# Side-chain changes in a minibinder against a Rap1a domain protein

The target is a Rap1a immunity protein domain-containing protein from Pseudomonadota. The site considered here is a mostly helical surface bordered by loops, with a mixture of aliphatic, aromatic and charged side chains. All structures and binding outcomes described below are computational predictions, not experimental measurements.

Target sequence: MGKCYRTVWLLGIGLLAGSAAVAAETGQNGASLLQMCSGADKVRVLSVMCHSYSNGFIEATRFHAANGAKVGKAFCLSQADHARLPAEVVNWLQVHPEQAKEPAAAVLHQVLVARFPCKK

Starting binder: DDYLKLFFLFFQFFFNMVRDVFEYFGEYPVSEENKKEFIQRQKDYFLKYFVEFFGDEDEEEVEELRRELNVSVFLRYMRRFDRKR

A model of the two together, with the target as the first chain:
């Protein structure tokens, strides 16, 4: 049993590297963000994808701001806000269907700024 | 099987997410320390969500995969990310 999936691991890693080069040419956009966040309450895979992308972007923004990088307009989320973020992304893209082809990071940043403004 | 397929799907997704974020901000005066710390945080986040959300079939297999992800995925991702940069 252990021998078989060790071999599959090595083959999978090699295949991923080749396939990743092709898939890496196409980043996430508004359409894919909408798809993953629309299913976030129904499909476990989509929930993980939506939350991972969103939290990764938020953490990257906070990290770069703390190190003096330009991060654009500010946004502020409480812990409770993270739970409603997928719904806010879906609502945004339903109202802005023209953003389906925009980079997912740009769409997400606009959602965060518009829906989670800093009070102070 | 299913875990291996999901692992590679989410590894591709994670790699694309990191690239999307770097391209979006574009103006990084990025020190190597800042880049490593960002990747470390994103690695920890990926491992948390992948392992905790997809341990549906076999707890022992999930635990083994989680252990391997802490070592091999991080090191491989760091080398690949540095080469691309």

The starting design, an 85-residue minibinder, cannot be placed on the target with confidence. Each variant is built on, and compared with, the best design so far, called the template. Changes always refer to the binder.

## Binder helices 1 and 2

The first variant combines Q12→N, R19→W and D20→L in helix 1, and is inferior by the score. Neither it nor the starting design docks reliably, so contacts offer no explanation. The starting design remains the template.

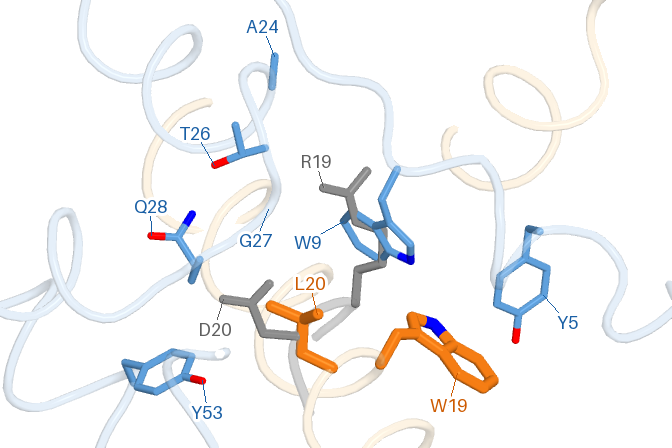
D20→L and R19→W near target T26, G27, Q28 and Y53, with old side chains in gray, new ones in orange and target residues in blue. Here and below, any dashes link polar atoms that lie close in one sampled model; the text goes by what most predictions agree on, which may be fewer bonds.

Changing F53→Y and F54→Y in helix 2 is predicted to boost binding, and this variant becomes the template. A credible complex now appears. Both tyrosines lie against target R44 and V48, while binder Y53 also touches target S47 and forms a backbone hydrogen bond to target R44. Tyrosine keeps the aromatic ring and adds a hydroxyl, which may suit a patch that is partly polar, although the two changes cannot be separated.

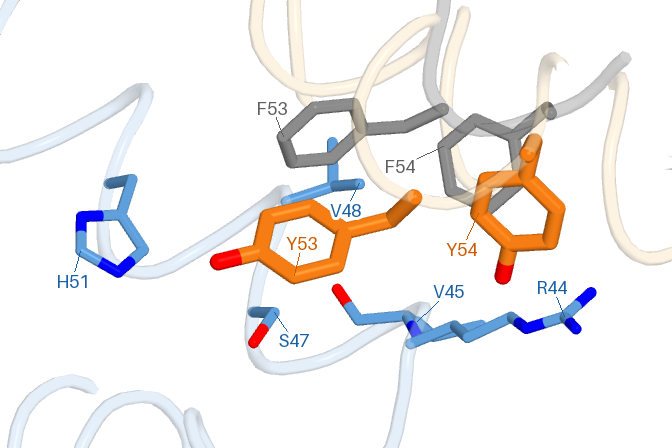
F53→Y and F54→Y beside target R44, S47 and V48.

Y49→Q, also in helix 2, is superior by the score and is retained. The tyrosine rests against target H51 and N55, whereas the glutamine meets target V48. The binder resettles: its Y45 leaves target E59, its F38 reaches that residue, its R41 forms a salt bridge with it, and its V30 meets target F63. The benefit may come from a slimmer side chain allowing helix 2 to sit differently.

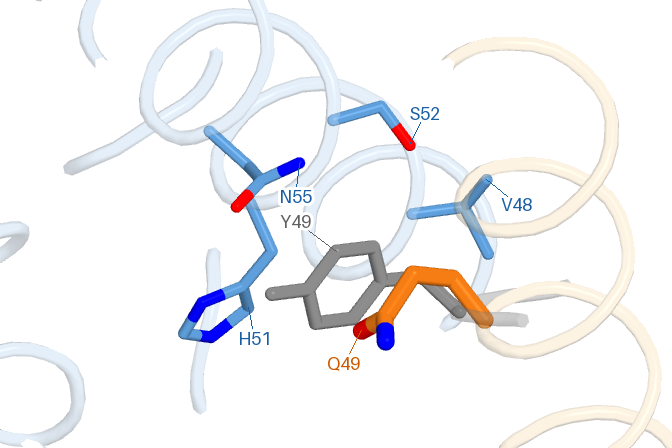
Y49→Q with target V48, H51, S52 and N55.

Together, Q12→N in helix 1, N34→Y in helix 2 and F81→E in helix 4 are predicted to boost binding, and all enter the template. Position 34 keeps its contact with target F63, now ring against ring, but loses a hydrogen bond to target N67. Position 12 gives up a marginal contact with target S19, and position 81 makes no lasting contact in either form. As the binder moves, its Q42 gains a hydrogen bond to target N55. Aromatic packing is a plausible contributor, but its share is unknown.

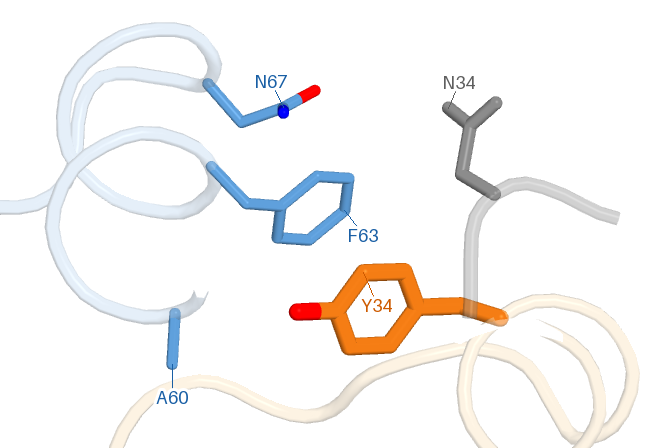
N34→Y near target A60, F63 and N67.

## The loop after helix 1 and its neighbours

A variant with F25→D and L69→F in loops, Q42→M in helix 2 and Y77→E in helix 4 is far inferior by the score, and the template stands. Binder F25 nestles among target F57, A60, T61, H64 and V71, of which aspartate only grazes V71. Methionine at 42 trades hydrogen bonds to target N55 and E59 for packing against G56, E59 and A60. New contacts from binder F69 to target W9 and, weakly, from binder E77 to target A17 do not compensate. Replacing a well-packed ring with a small charged group is a likely cost, though the binder also shifts and loses the hydrogen bond between its D20 and target Q28.

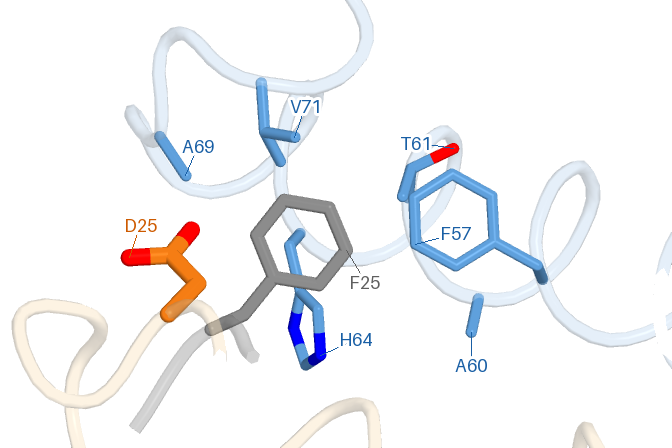
F25→D among target F57, A60, T61, H64 and V71.

The combination of F25→Y and E27→I in the loop with Y45→A and F50→L in helix 2 is superior by the score and becomes the template. Tyrosine at 25 keeps most of the phenylalanine's contacts, reaches target H109 and hydrogen-bonds to target T61. Isoleucine at 27 lies against target H64 and A69, where glutamate has no lasting partner. Alanine at 45 relinquishes target S52 and N55, and position 50 still only brushes target V48. The loop appears to fit better in the adjusted complex, but no single change can claim the gain.

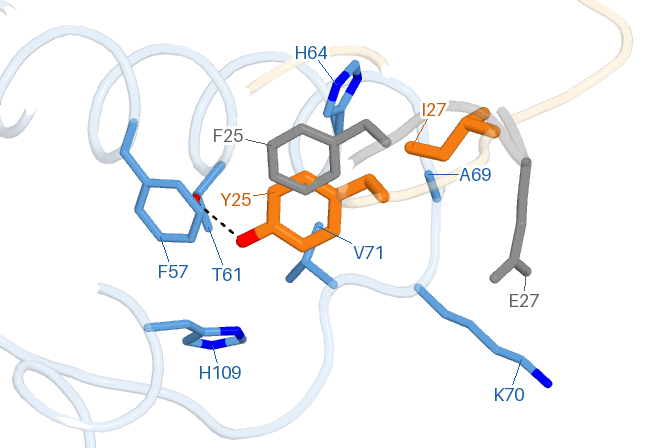
F25→Y and E27→I with target F57, T61, H64, A69, V71 and H109.

On its own, D20→V in helix 1 is predicted to diminish binding sharply, and it is discarded. The aspartate touches target G27 and hydrogen-bonds to both target Y53 and the backbone of target Q28. Valine retains only a nonpolar contact with target Y53, and the binder moves. Because valine's side chain cannot accept hydrogen bonds, the loss of these polar links is the probable cause.

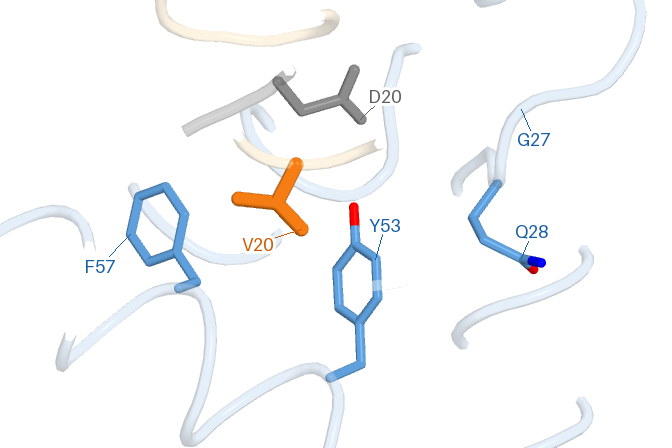
D20→V near target G27, Q28 and Y53.

D20→Y is likewise far inferior by the score and is not kept. The ring contacts target G27, Q28 and P103 but reproduces neither hydrogen bond, and binder F10 loses target V45 as the complex rearranges. Taken with the valine result, this suggests that position 20 needs a short hydrogen-bond acceptor, for which extra bulk is no substitute.

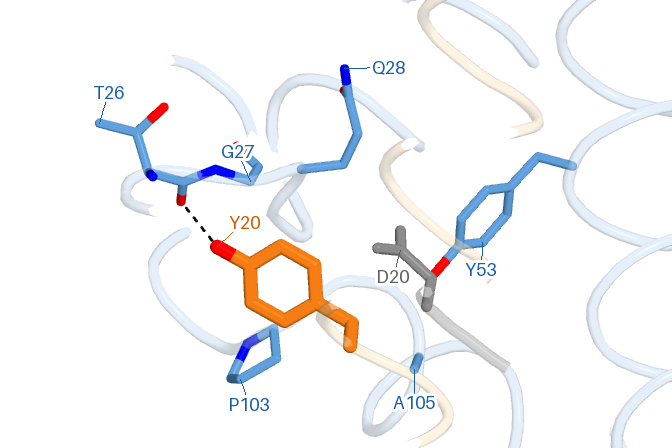
D20→Y near target G27, Q28, Y53 and P103.

## Aromatic contacts across the binding face

Binding is predicted to diminish greatly when F10→L in helix 1 accompanies R41→K, F46→Y and Y54→S in helix 2, so the template is unchanged. Leucine at 10 loses target V45 and scarcely reaches V48. Lysine at 41 keeps target F63 but lacks the salt bridge to E59. Tyrosine at 46 leaves target S52, and serine at 54 leaves target R44 and V48. Every changed position gives up an interaction, so the penalty may well be shared.

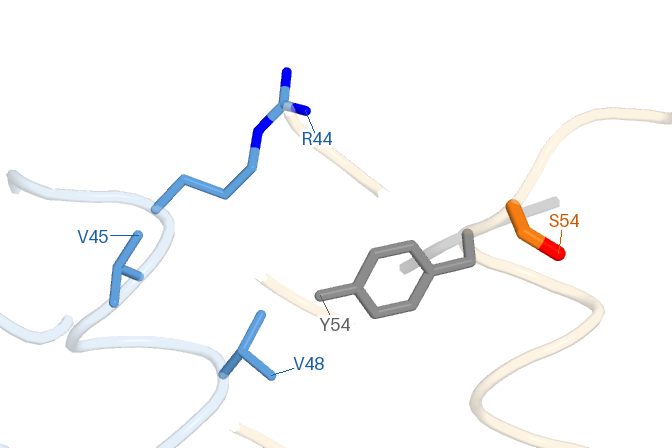
Y54→S beside target R44, V45 and V48.

The single loop change Y25→V is far inferior by the score and is rejected. Valine still touches target H64 and V71, but it loses target F57, T61 and H109, including the hydrogen bond to T61. Hydrophobicity alone therefore seems insufficient here. The results with phenylalanine, tyrosine, aspartate and valine all fit a pocket that needs the reach and flat surface of a ring.

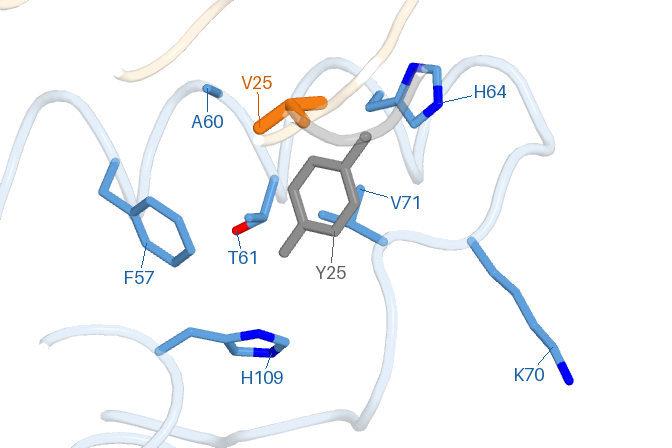
Y25→V among target F57, T61, H64, V71 and H109.

F10→I in helix 1, Y54→I in helix 2 and Y77→D in helix 4 are jointly predicted to diminish binding, and none is carried forward. Isoleucine at 10 contacts target W9 instead of V45 and V48, while isoleucine at 54 fails to hold target R44 and V48. Position 77 stays clear of the target. In the altered complex, binder Y53 also loses a hydrogen bond to target S47. Shorter, branched side chains apparently cover this valine patch less well than rings do.

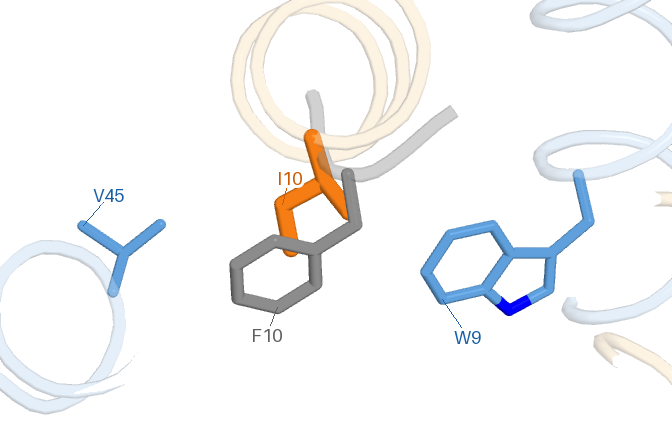
F10→I with target W9 and V45, the old binder being superimposed on the new pose.

## The interface rim and helix 3

E37→K in helix 2 leaves the score essentially level, and the template keeps its glutamate. Both side chains lie against target F63. The contact probably uses their aliphatic stems, which would explain why reversing the charge matters so little.

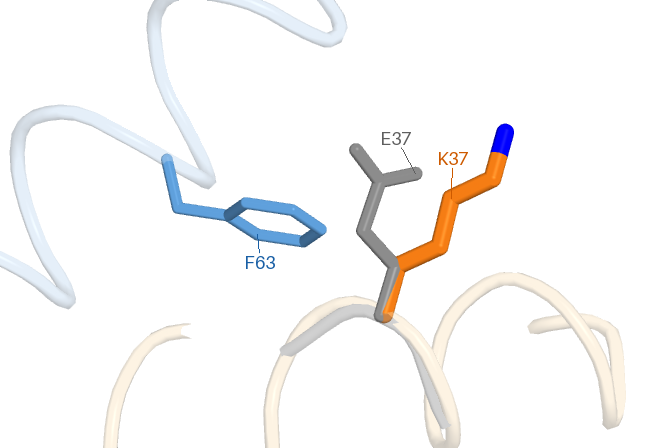
E37→K beside target F63, with the old binder overlaid on the new pose.

E61→V in helix 3 is predicted to boost binding and joins the template. Neither residue engages the target persistently, and the only contact difference is that binder F8 parts from target W9. The contacts do not account for this outcome.

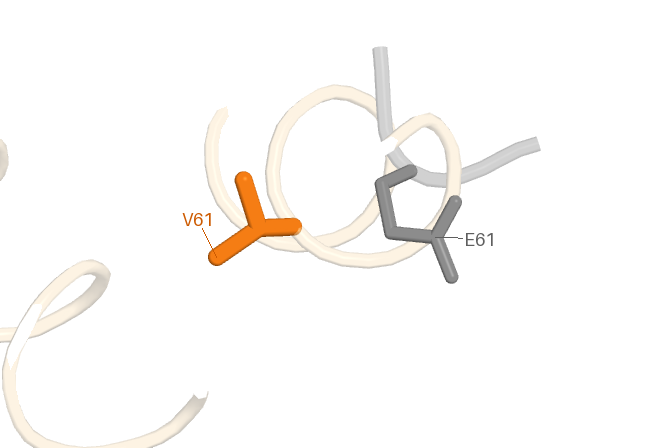
E61→V, with no target residue near enough to be shown.

## Helix 1 and the surface around target Y53

The variant carrying F13→L and F22→L in helix 1 and D58→F in a loop is far inferior by the score and is set aside. Leucine at 13 keeps target M49 and Y53 but loses M36, and leucine at 22 loses target H64. Phenylalanine at 58 replaces a salt bridge to target R44 with a glancing contact, and the binder shifts. Reduced packing and the missing charge pair could each contribute.

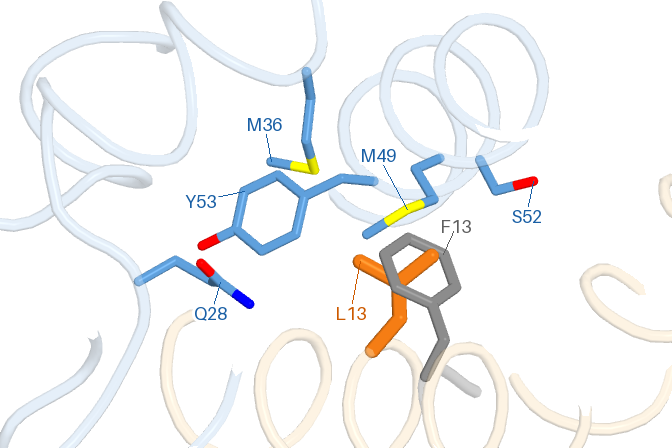
F13→L with target M36, M49, S52 and Y53.

Combining L9→Y and M17→D in helix 1 with R80→K and E81→R in helix 4 is predicted to diminish binding markedly, and the template stays. Tyrosine at 9 improves contact with target V45 and reaches M49, the change at 81 removes a like charge near target E25, and position 80 remains out of contact. Aspartate at 17, however, loses target S52 and puts a charge against the ring of target Y53. The binder moves, and the salt bridge from its R41 to target E59 breaks. Partly burying the aspartate may outweigh the local gains, but that change is not tested alone.

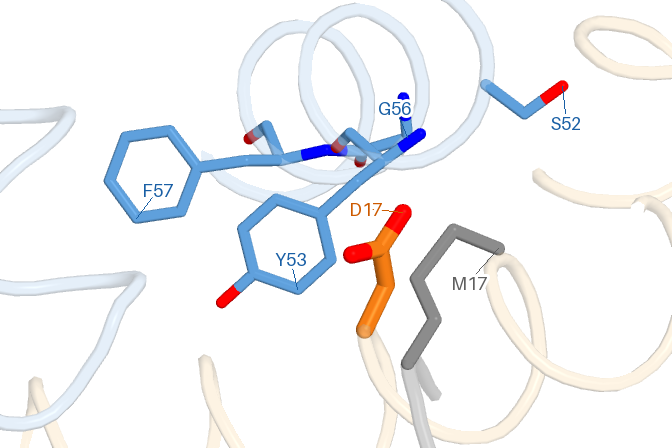
M17→D near target S52, Y53 and G56.

Y3→E, K5→E, M17→L and R19→I, all in helix 1, give a variant that is superior by the score and becomes the template. Positions 3 and 5 have no lasting target contacts before or after. Leucine at 17, like aspartate, keeps target Y53 and loses S52, which suggests that nonpolar character matters more there than the serine contact. Isoleucine at 19 gives up the arginine's hydrogen bonds to the backbone of target E25 and T26. The binder shifts without gaining contacts, so the source of the improvement is unclear.

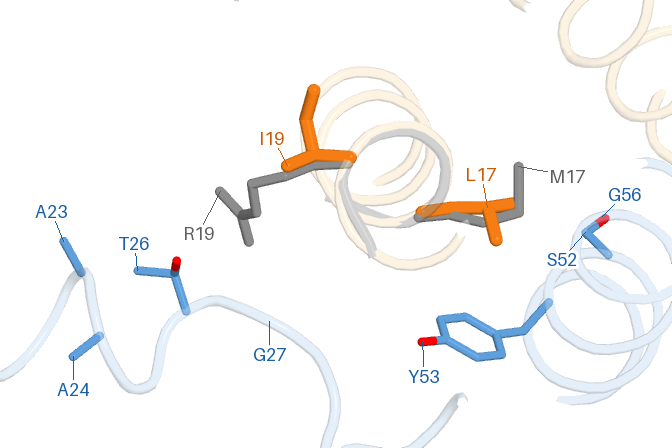
M17→L and R19→I near target T26, G27, S52 and Y53.

## The complete interface

This last template is the best design overall. It is far superior to the starting design by the score, and its interface is modelled with confidence.

Final binder: DDELELFFLFFNFFFNLVIDVFEYYGIYPVSEEYKKEFIQRQKDAFLKQLVEYYGDEDEEVVEELRRELNVSVFLRYMRREDRKR

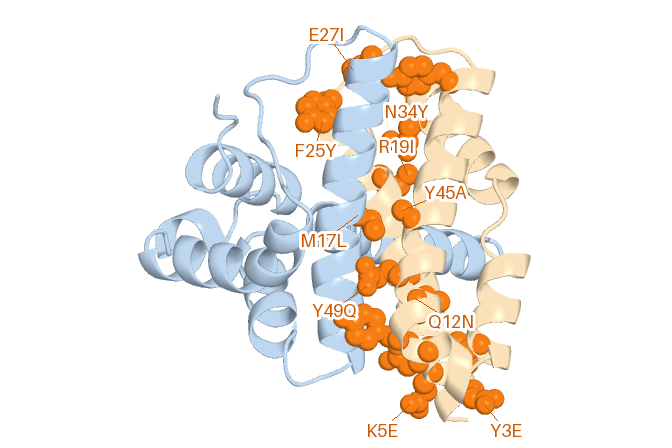
The whole final complex, with the target in pale blue, the binder in pale orange and side chains that differ from the start as orange spheres.

The predictions favor a broad, aromatic-rich face held in place by specific polar contacts. The clearest preferences, supported by single changes, are for aspartate at binder position 20, bonded to target Y53 and the Q28 backbone, and for a ring at 25, where tyrosine fills the pocket of target F57, T61, H64, V71 and H109. Binder V21, Y24 and I27 extend the packing around that pocket.

Elsewhere, the evidence comes mostly from combined changes and modelled contacts. It favors aromatic residues at binder positions 10, 53 and 54 over target R44, V45 and V48, phenylalanine at 13 against target M36 and M49, and a nonpolar residue at 17 against target Y53. Binder Y34 and F38 cover target F63 and H64, while binder R41 and D58 form salt bridges with target E59 and R44, respectively. Glutamines at binder positions 42 and 49 hydrogen-bond to the target G56 backbone and target N55, and position 37 tolerates either charge.

The predictions disfavor shrinking the interface rings to aliphatic or small polar side chains, placing aspartate at binder position 17 or 25, and trading D20 or the salt bridges for hydrophobic contact.